The surface covered by this nanobody lies on the reductase C-terminal domain-containing protein from Caballeronia arvi. It is made mostly of loops, with some helix, and runs from a charged patch of aspartates and an arginine to a more hydrophobic stretch at the target's C-terminus.

Target sequence: MAGIPRAGDAVFARTSPEDSGATVLHVRGDLLVGVETINRPRNFLLARTAINRGQRLDVDLFGQGAQPLNAALL

Starting nanobody: QVQLQESGGGLVQAGGSLRLSCAASGSDRVLEAMGWYRQAPGKQRELVAHSKKDGTTYYADSVKGRFTISRDNAKNTVYLQMNSLKPEDTAVYYCNAFELTASRRLKKYWGQGTQVTVSS

The two are predicted to dock like this:
């Protein structure tokens, strides 16, 4: 997918059974270091850009699932 | 320790305006992000707006075009200009901030909240 996750990185996921969508983020010390998606091309592009820029994730907001990914990217 | 102090809340009629301020103290560094959440009675706290260190912003759909976040990095202060207020904007508004510590970890802070009440 995108990024270079390592063993020990934290993993946060959103899934949507209704359309089989998924977004899986890999986080190291709050830094977004990896992304995997199913049926979520906008999230993939946002996360790939964030990884390349060295952006950090508000893991609490992402874990709540109510807000778009771009709201949780710092 | 970062401490956040909100001000500017109050009672206003629908269609009116308020400006919230939140000053951060206790850090010599520009904070990574500052922003506003709100919580209405019986509802979950929701993100209203963020302003990031690089100047980019995020707005919840429910406030786009009506609310404007701005930031004074020299004062570590964030502002929320709320125009065209509606009764559904009634909530306690909380300032939120992220500090990037010397260990390169984010630390999250909350203010005490300021009440905004919009009467019809």
């Amino acid at each position: 997918m995108a990024g270079i996750p390592r063993a020990g990185d934290a993993v946060f996921a959103r899934t949507s059974p209704e359309d089989s969508g998924a977004t899986v983020l890999h986080v190291r010390g709050d830094l977004l270091v990896g992304v995997e998606t199913i049926n979520r091309p906008r999230n993939f592009l946002l996360a790939r850009t964030a990884i390349n820029r060295g952006q950090r994730l508000d893991v609490d907001l992402f874990g709540q699932g109510a807000q778009p990914l771009n709201a949780a990217l710092l | 320790q970062v401490q956040l102090q909100e001000s500017g809340g109050g009672l206003v009629q629908a269609g009116g305006s308020l400006r919230l301020s939140c000053a951060a103290s206790g850090s010599d560094r520009v904070l990574e992000a500052m922003g506003w959440y709100r919580q209405a009675p019986g509802k979950q706290r929701e993100l209203v707006a963020h302003s990031k260190k690089d100047g980019t912003t995020y707005y919840a759909d429910s406030v786009k075009g009506r609310f404007t976040i701005s930031r004074d990095n020299a004062k570590n202060t964030v502002y929320l200009q709320m125009n065209s207020l509606k009764p559904e904007d009634t909530a306690v508004y909380y300032c939120n901030a992220f500090e990037l510590t010397a260990s390169r970890r984010l630390k999250k802070y909350w203010g005490q909240g300021t009440q905004v009440t919009v009467s019809s």

All the structures described here were predicted, and every effect was computed from them rather than measured. Residues are numbered sequentially along each chain, not by an antibody scheme.

In the starting model, the binder's CDR3 covered the charged patch. Its R105 and L106 met target D30, L100 and L106 lay against target R56, K108 paired with target D58 and D60, and F98 spanned target D58 and L74. From CDR2, K52 reached target L73 and L74, while Y58 sat on target Q67, P68 and A71.

## Variant 1: Y58→N

Y58→N in CDR2 left predicted affinity about the same. The tyrosine had hydrogen-bonded to target Q67 and rested on P68 and A71, whereas asparagine reached only A71. Binder R105 also lost its salt bridge to target D30, but new contacts, including binder L47 against target Q67 and binder K52 bonded to the backbone of target N70, may have compensated. The starting design was kept.

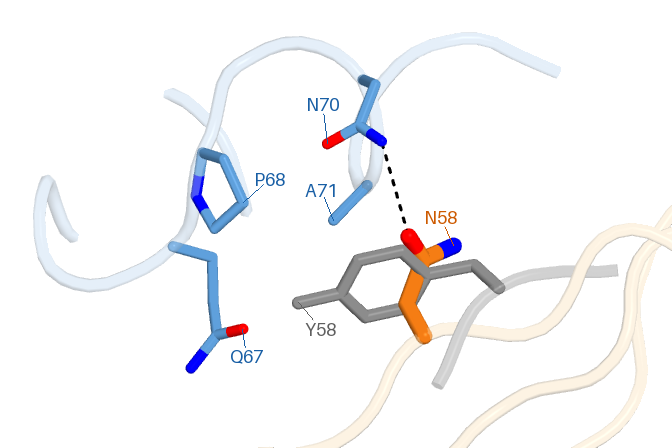
Y58→N, with the old side chain in gray, the new one in orange, and target Q67, P68, N70 and A71 in blue. Dashes in these pictures mark polar contacts in a single prediction; some don't hold up in repeat predictions, and the text doesn't count them.

## Variant 2: Y58→W

With Y58→W, predicted affinity was essentially unchanged. The indole kept the packing against target P68 and A71 and extended it to N70, but gave up the hydrogen bond to Q67. A broader ring in exchange for a polar contact seems to have been an even trade, and the mutation was not adopted.

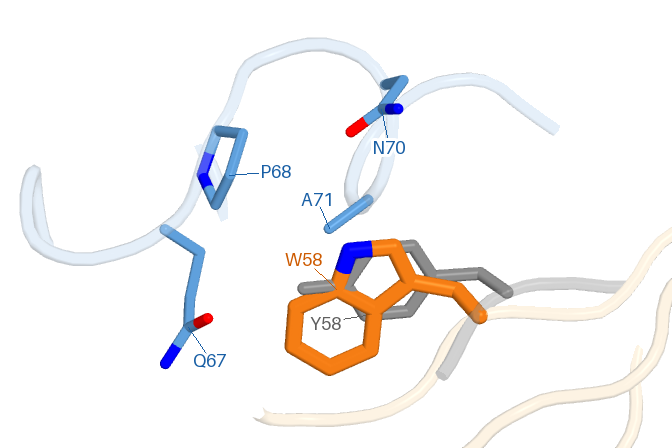
Y58→W beside target Q67, P68, N70 and A71.

## Variant 3: F98→W

In CDR3, F98→W made no appreciable difference to predicted affinity. Phenylalanine had lain against target D58 and L74; tryptophan stayed on L74 and hydrogen-bonded to the aspartate, while binder Y37 came against target L61. The site apparently had room for a larger aromatic without rewarding it, so F98 stayed.

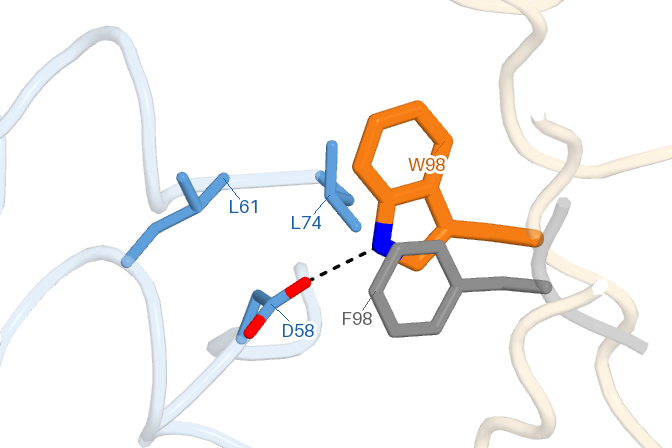
F98→W with target D58, L61 and L74.

## Variant 4: Y58→K

Predicted affinity decreased with Y58→K. The variant could not be placed reliably on the target, so there were no new contacts to interpret. A flexible, charged chain may be a poor substitute for a ring lying on the nonpolar side chains of target P68 and A71.

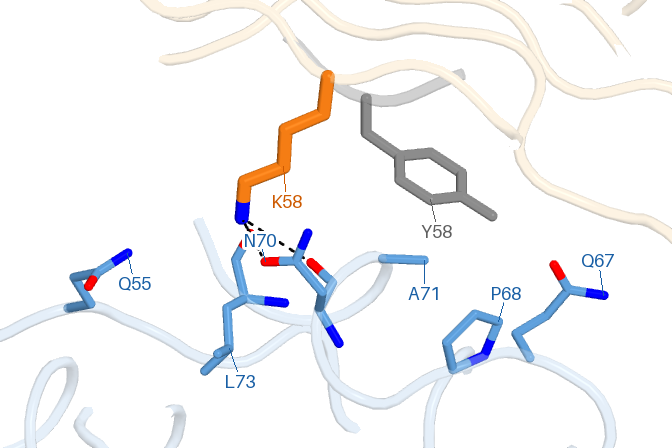
Y58→K among target Q55, Q67, P68, N70, A71 and L73.

## Variant 5: L106→W

L106→W in CDR3 caused a large decrease in predicted affinity. The leucine had fitted against target D30 and R56, with its backbone hydrogen-bonded to D30. No trustworthy arrangement emerged for the tryptophan variant, so it is only an inference that the indole was too bulky for this spot.

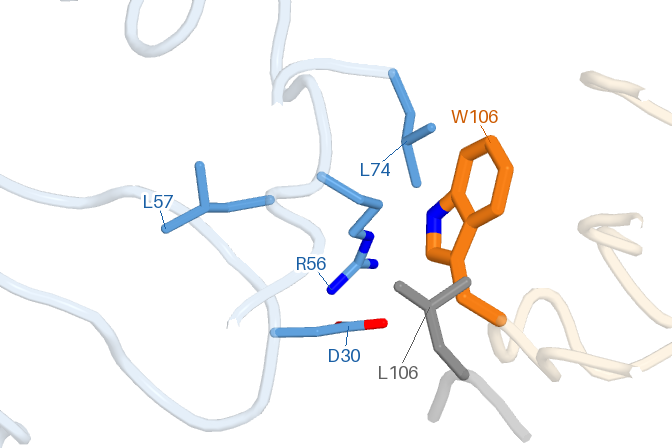
L106→W near target D30, R56, L57 and L74.

## Variant 6: A33→V

A33→V in CDR1 produced a large increase in predicted affinity. Alanine had only grazed target L74, and the branched valine packed against it. The binder's framework also engaged: R45 and L47 made backbone hydrogen bonds to target Q64 and Q67, respectively, and L47 settled on target A71. Binder Y58 lost its own bond to target Q67.

Filling a small hydrophobic gap beside the terminal leucine probably helped seat this whole face of the nanobody. The variant became the best design so far, and V33 was carried forward.

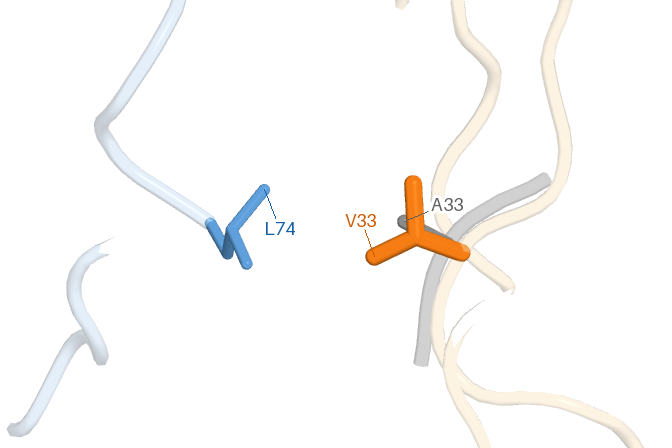
A33→V next to target L74.

## Variant 7: L106→G

On the V33 design, L106→G decreased predicted affinity sharply, and the bound position became uncertain. Glycine has nothing to replace the leucine's packing against target D30 and R56. It may also have loosened the stretch of binder backbone that had hydrogen-bonded to D30.

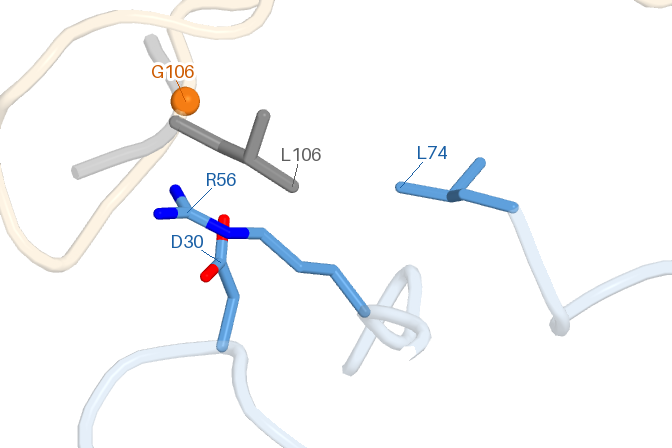
L106→G with target D30, R56 and L74.

## Variant 8: L100→G

The CDR3 mutation L100→G brought a decrease in predicted affinity. Leucine had leaned on target R56, while glycine made no consistent contact. Although binder L106 gained contact with target L74, its packing on target D30 disappeared, as did the salt bridge from binder R105 and the packing of binder F98 on target D58. This suggests that L100 helped hold CDR3 in shape.

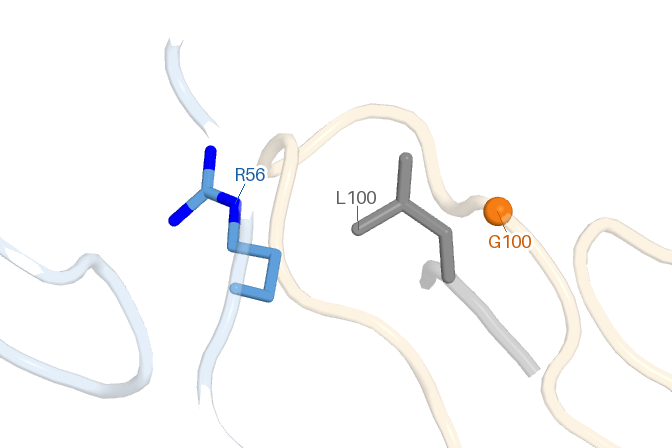
L100→G beside target R56.

## Variant 9: V33→G

Predicted affinity decreased greatly with V33→G. The position lost its hold on target L74, and the backbone hydrogen bonds from binder R45 and L47 went too. Binder H50 and K52 found new contacts near the target's C-terminus, evidently not enough to compensate. Taken with alanine and valine, glycine supported the idea that the framework's seating depended on a side chain long enough to reach L74.

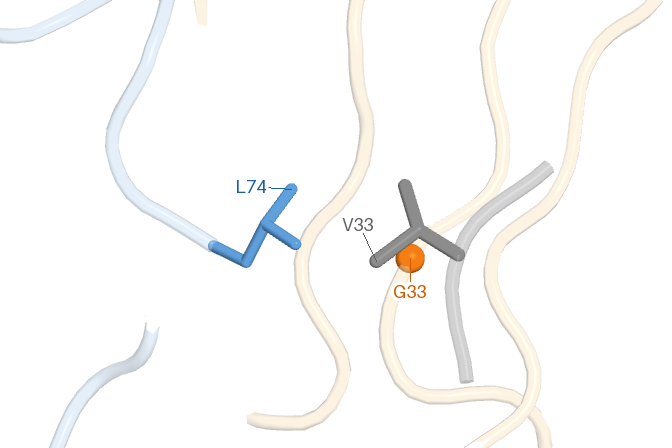
V33→G alongside target L74.

## Variant 10: R105→D

Reversing a CDR3 charge with R105→D led to a steep decrease in predicted affinity. Arginine had lain over target G29 and D30 and formed a salt bridge with the latter. Aspartate kept no stable contact, plausibly because the carboxylates repelled each other. The backbone hydrogen bonds from binder L106, R45 and L47 were also lost, though binder Y58 returned to target Q67 and P68.

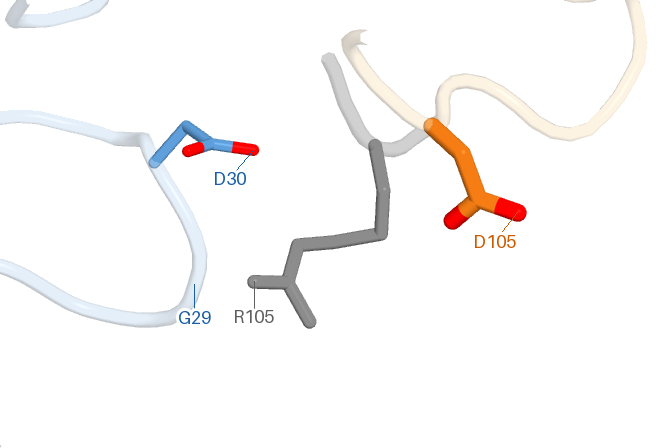
R105→D with target G29 and D30.

## Variant 11: Y58→W

Made on the V33 design, Y58→W increased predicted affinity. Here the tyrosine had been packing only against target A71. Tryptophan kept that contact and both packed against and hydrogen-bonded to target N70.

The same mutation had been neutral with alanine at binder position 33. A likely explanation is that the tyrosine's bond to target Q67 was now already gone, so the indole added contacts without sacrificing it. A33→V/Y58→W became the best design so far.

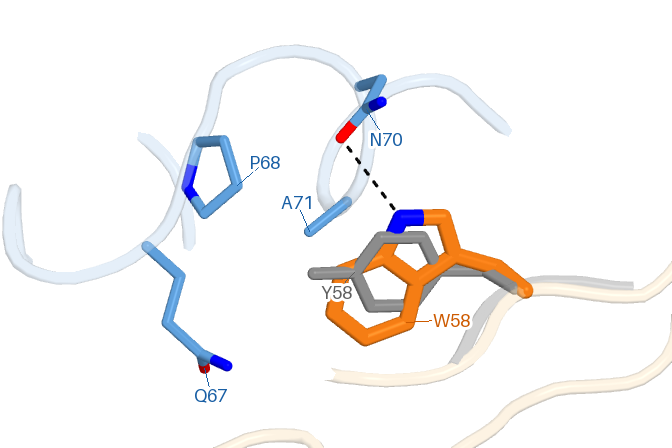
Y58→W shown with target Q67, P68, N70 and A71.

## Variant 12: H50→F

A large decrease in predicted affinity followed H50→F in CDR2. Histidine had sat just at the edge of contact with target A71, L73 and L74, and the phenylalanine variant gave no dependable model of the complex. Despite the hydrophobic neighbours, a larger ring may not have fitted, or the histidine's polar nitrogens may have mattered within the binder.

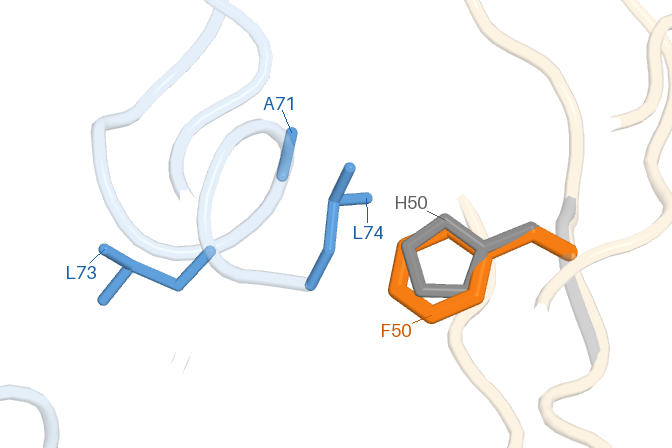
H50→F, with the variant laid onto the earlier design's pose, beside target A71, L73 and L74.

## Variant 13: W58→Q

W58→Q strongly decreased predicted affinity. Like tryptophan, glutamine hydrogen-bonded to target N70 and packed against N70 and A71. Elsewhere, binder Q44 left target Q64 and binder L106 gained target L74. These contacts do not explain so large a change, though the breadth and rigidity of the indole could have contributed.

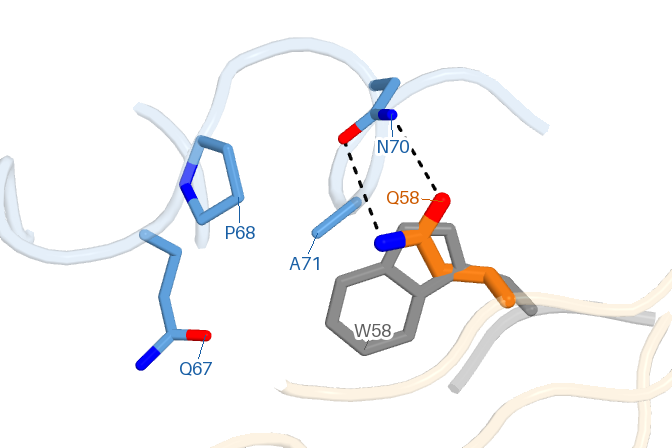
W58→Q near target Q67, P68, N70 and A71.

## Variant 14: L100→H

With L100→H, predicted affinity decreased by a wide margin. In the best design so far the leucine only brushed target R56, and histidine made no lasting contact. As with glycine, target D30 lost its salt bridge to binder R105 and its packing against binder L106, again pointing to an indirect effect through the loop.

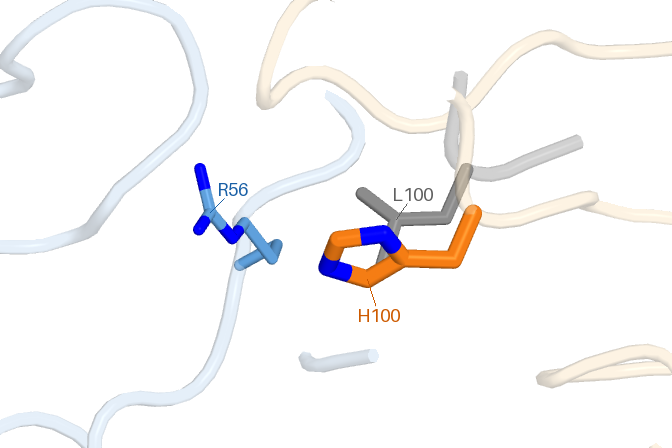
L100→H next to target R56.

## Variant 15: L106→Y

L106→Y gave a large decrease in predicted affinity. The prediction did not settle on a convincing binding mode, leaving the fate of the contacts with target D30 and R56 unknown. Tyrosine's hydroxyl could in principle bond to either residue, but its long, flat side chain presumably fitted less well than leucine.

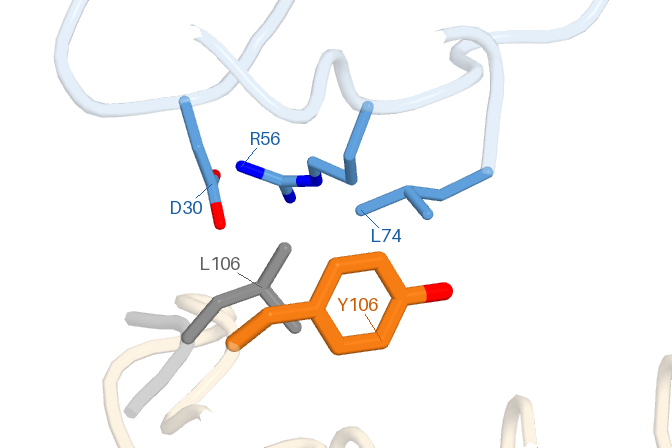
L106→Y beside target D30, R56 and L74.

## Variant 16: F98→I

Predicted affinity decreased steeply with F98→I. Isoleucine still touched target L74 but no longer reached target D58, which also lost its hydrogen bond from binder Y37. The framework contacts with target Q64 and Q67 thinned, despite added packing from binder H50 and L100. Since tryptophan had been tolerated in the starting design, the position seems to need the reach of an aromatic ring as well as hydrophobicity.

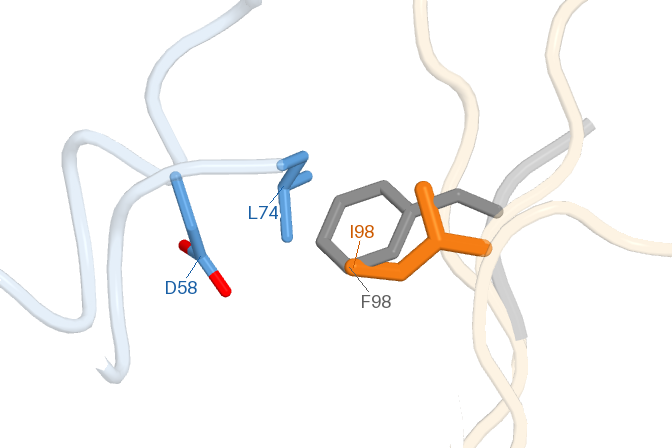
F98→I with target D58 and L74.

## Variant 17: L106→F

For L106→F, the decrease in predicted affinity was large, and no reliable complex was available to inspect. Phenylalanine lacks tyrosine's hydroxyl, so that group alone was unlikely to have been the problem. With glycine and all three aromatics disfavored, the site on target D30 and R56 appeared to suit leucine's intermediate size and branched shape.

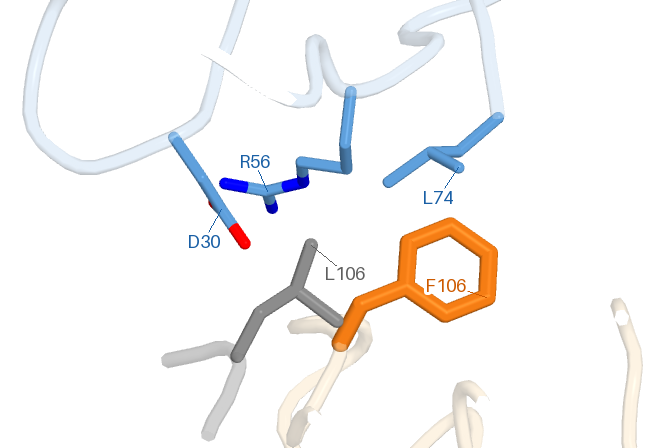
L106→F alongside target D30, R56 and L74.

## Variant 18: L100→A

Shortening the side chain with L100→A decreased predicted affinity. The glancing contact with target R56 vanished, and target D30 once more lost the salt bridge from binder R105 and the packing from binder L106. Binder R104 no longer sat close to the like-charged target R56, but any relief was apparently outweighed. Every replacement of L100 had thus disturbed the same neighbours, consistent with a role in bracing CDR3.

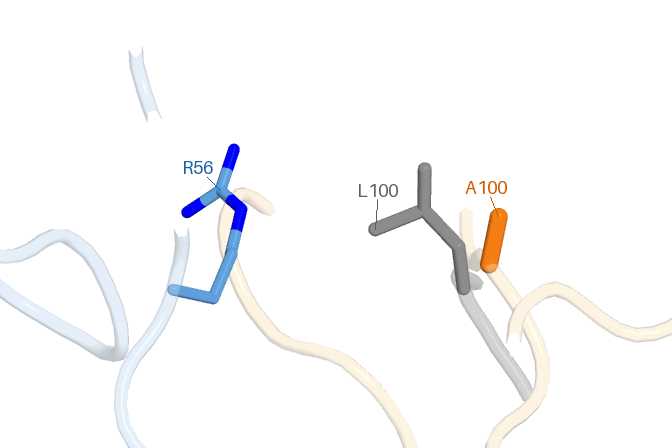
L100→A near target R56.

## Variant 19: K52→T

K52→T in CDR2 greatly decreased predicted affinity. Lysine had stretched along target L74 and hydrogen-bonded to the backbone of L73. Threonine is probably too short to do both, although the variant's placement was too uncertain to confirm that.

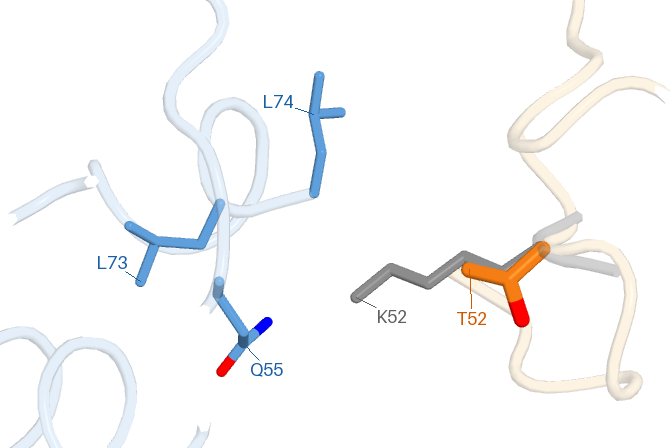
K52→T, with the variant superimposed on the earlier design's pose, near target Q55, L73 and L74.

## The resulting design

The best design overall was variant 11, A33→V/Y58→W. Its predicted affinity showed a large increase over the start, and its interface was modelled with moderate confidence.

Final sequence: QVQLQESGGGLVQAGGSLRLSCAASGSDRVLEVMGWYRQAPGKQRELVAHSKKDGTTWYADSVKGRFTISRDNAKNTVYLQMNSLKPEDTAVYYCNAFELTASRRLKKYWGQGTQVTVSS

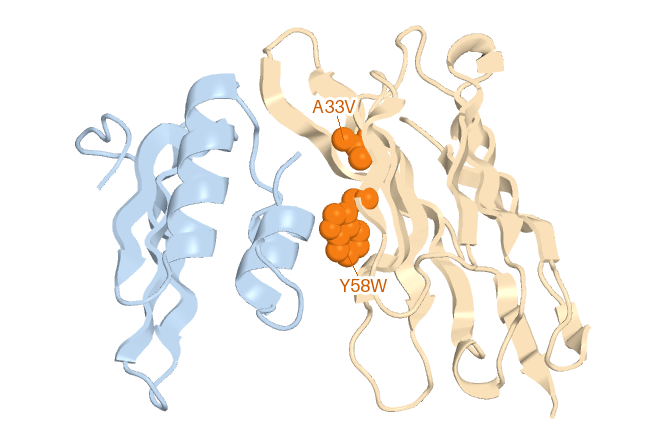
The whole final complex, with the target in pale blue, the binder in pale orange and the side chains from A33→V/Y58→W as orange spheres.

## What this target wants from a binder

The predictions favor close packing around the target's terminal L74: valine at binder position 33, an aromatic ring at 98, and a long lysine at 52 that also bonds to the backbone of target L73. With V33 present, they favor tryptophan at binder position 58, lying over target N70 and A71. The framework shares the interface, with binder Y37 bonded to target D58 and binder Q44, R45 and L47 running along target L61, Q64, Q67 and A71.

At the charged patch, the models favor positive side chains facing the aspartates: binder R105 at target D30, and binder K108 at target D58 and D60, though K108 was never varied. They also favor leucine at binder positions 106 and 100, the first for its direct fit against target D30 and R56, the second probably for supporting the loop.

In the binder, the predictions argue against a negative charge at 105, an aromatic or glycine at 106, isoleucine at 98, lysine or glutamine at 58, and shorter side chains at 33 or 52. They also argue against assuming that light contact makes a residue free to change, since binder H50 and L100 hardly met the target, yet every replacement tried there decreased predicted affinity.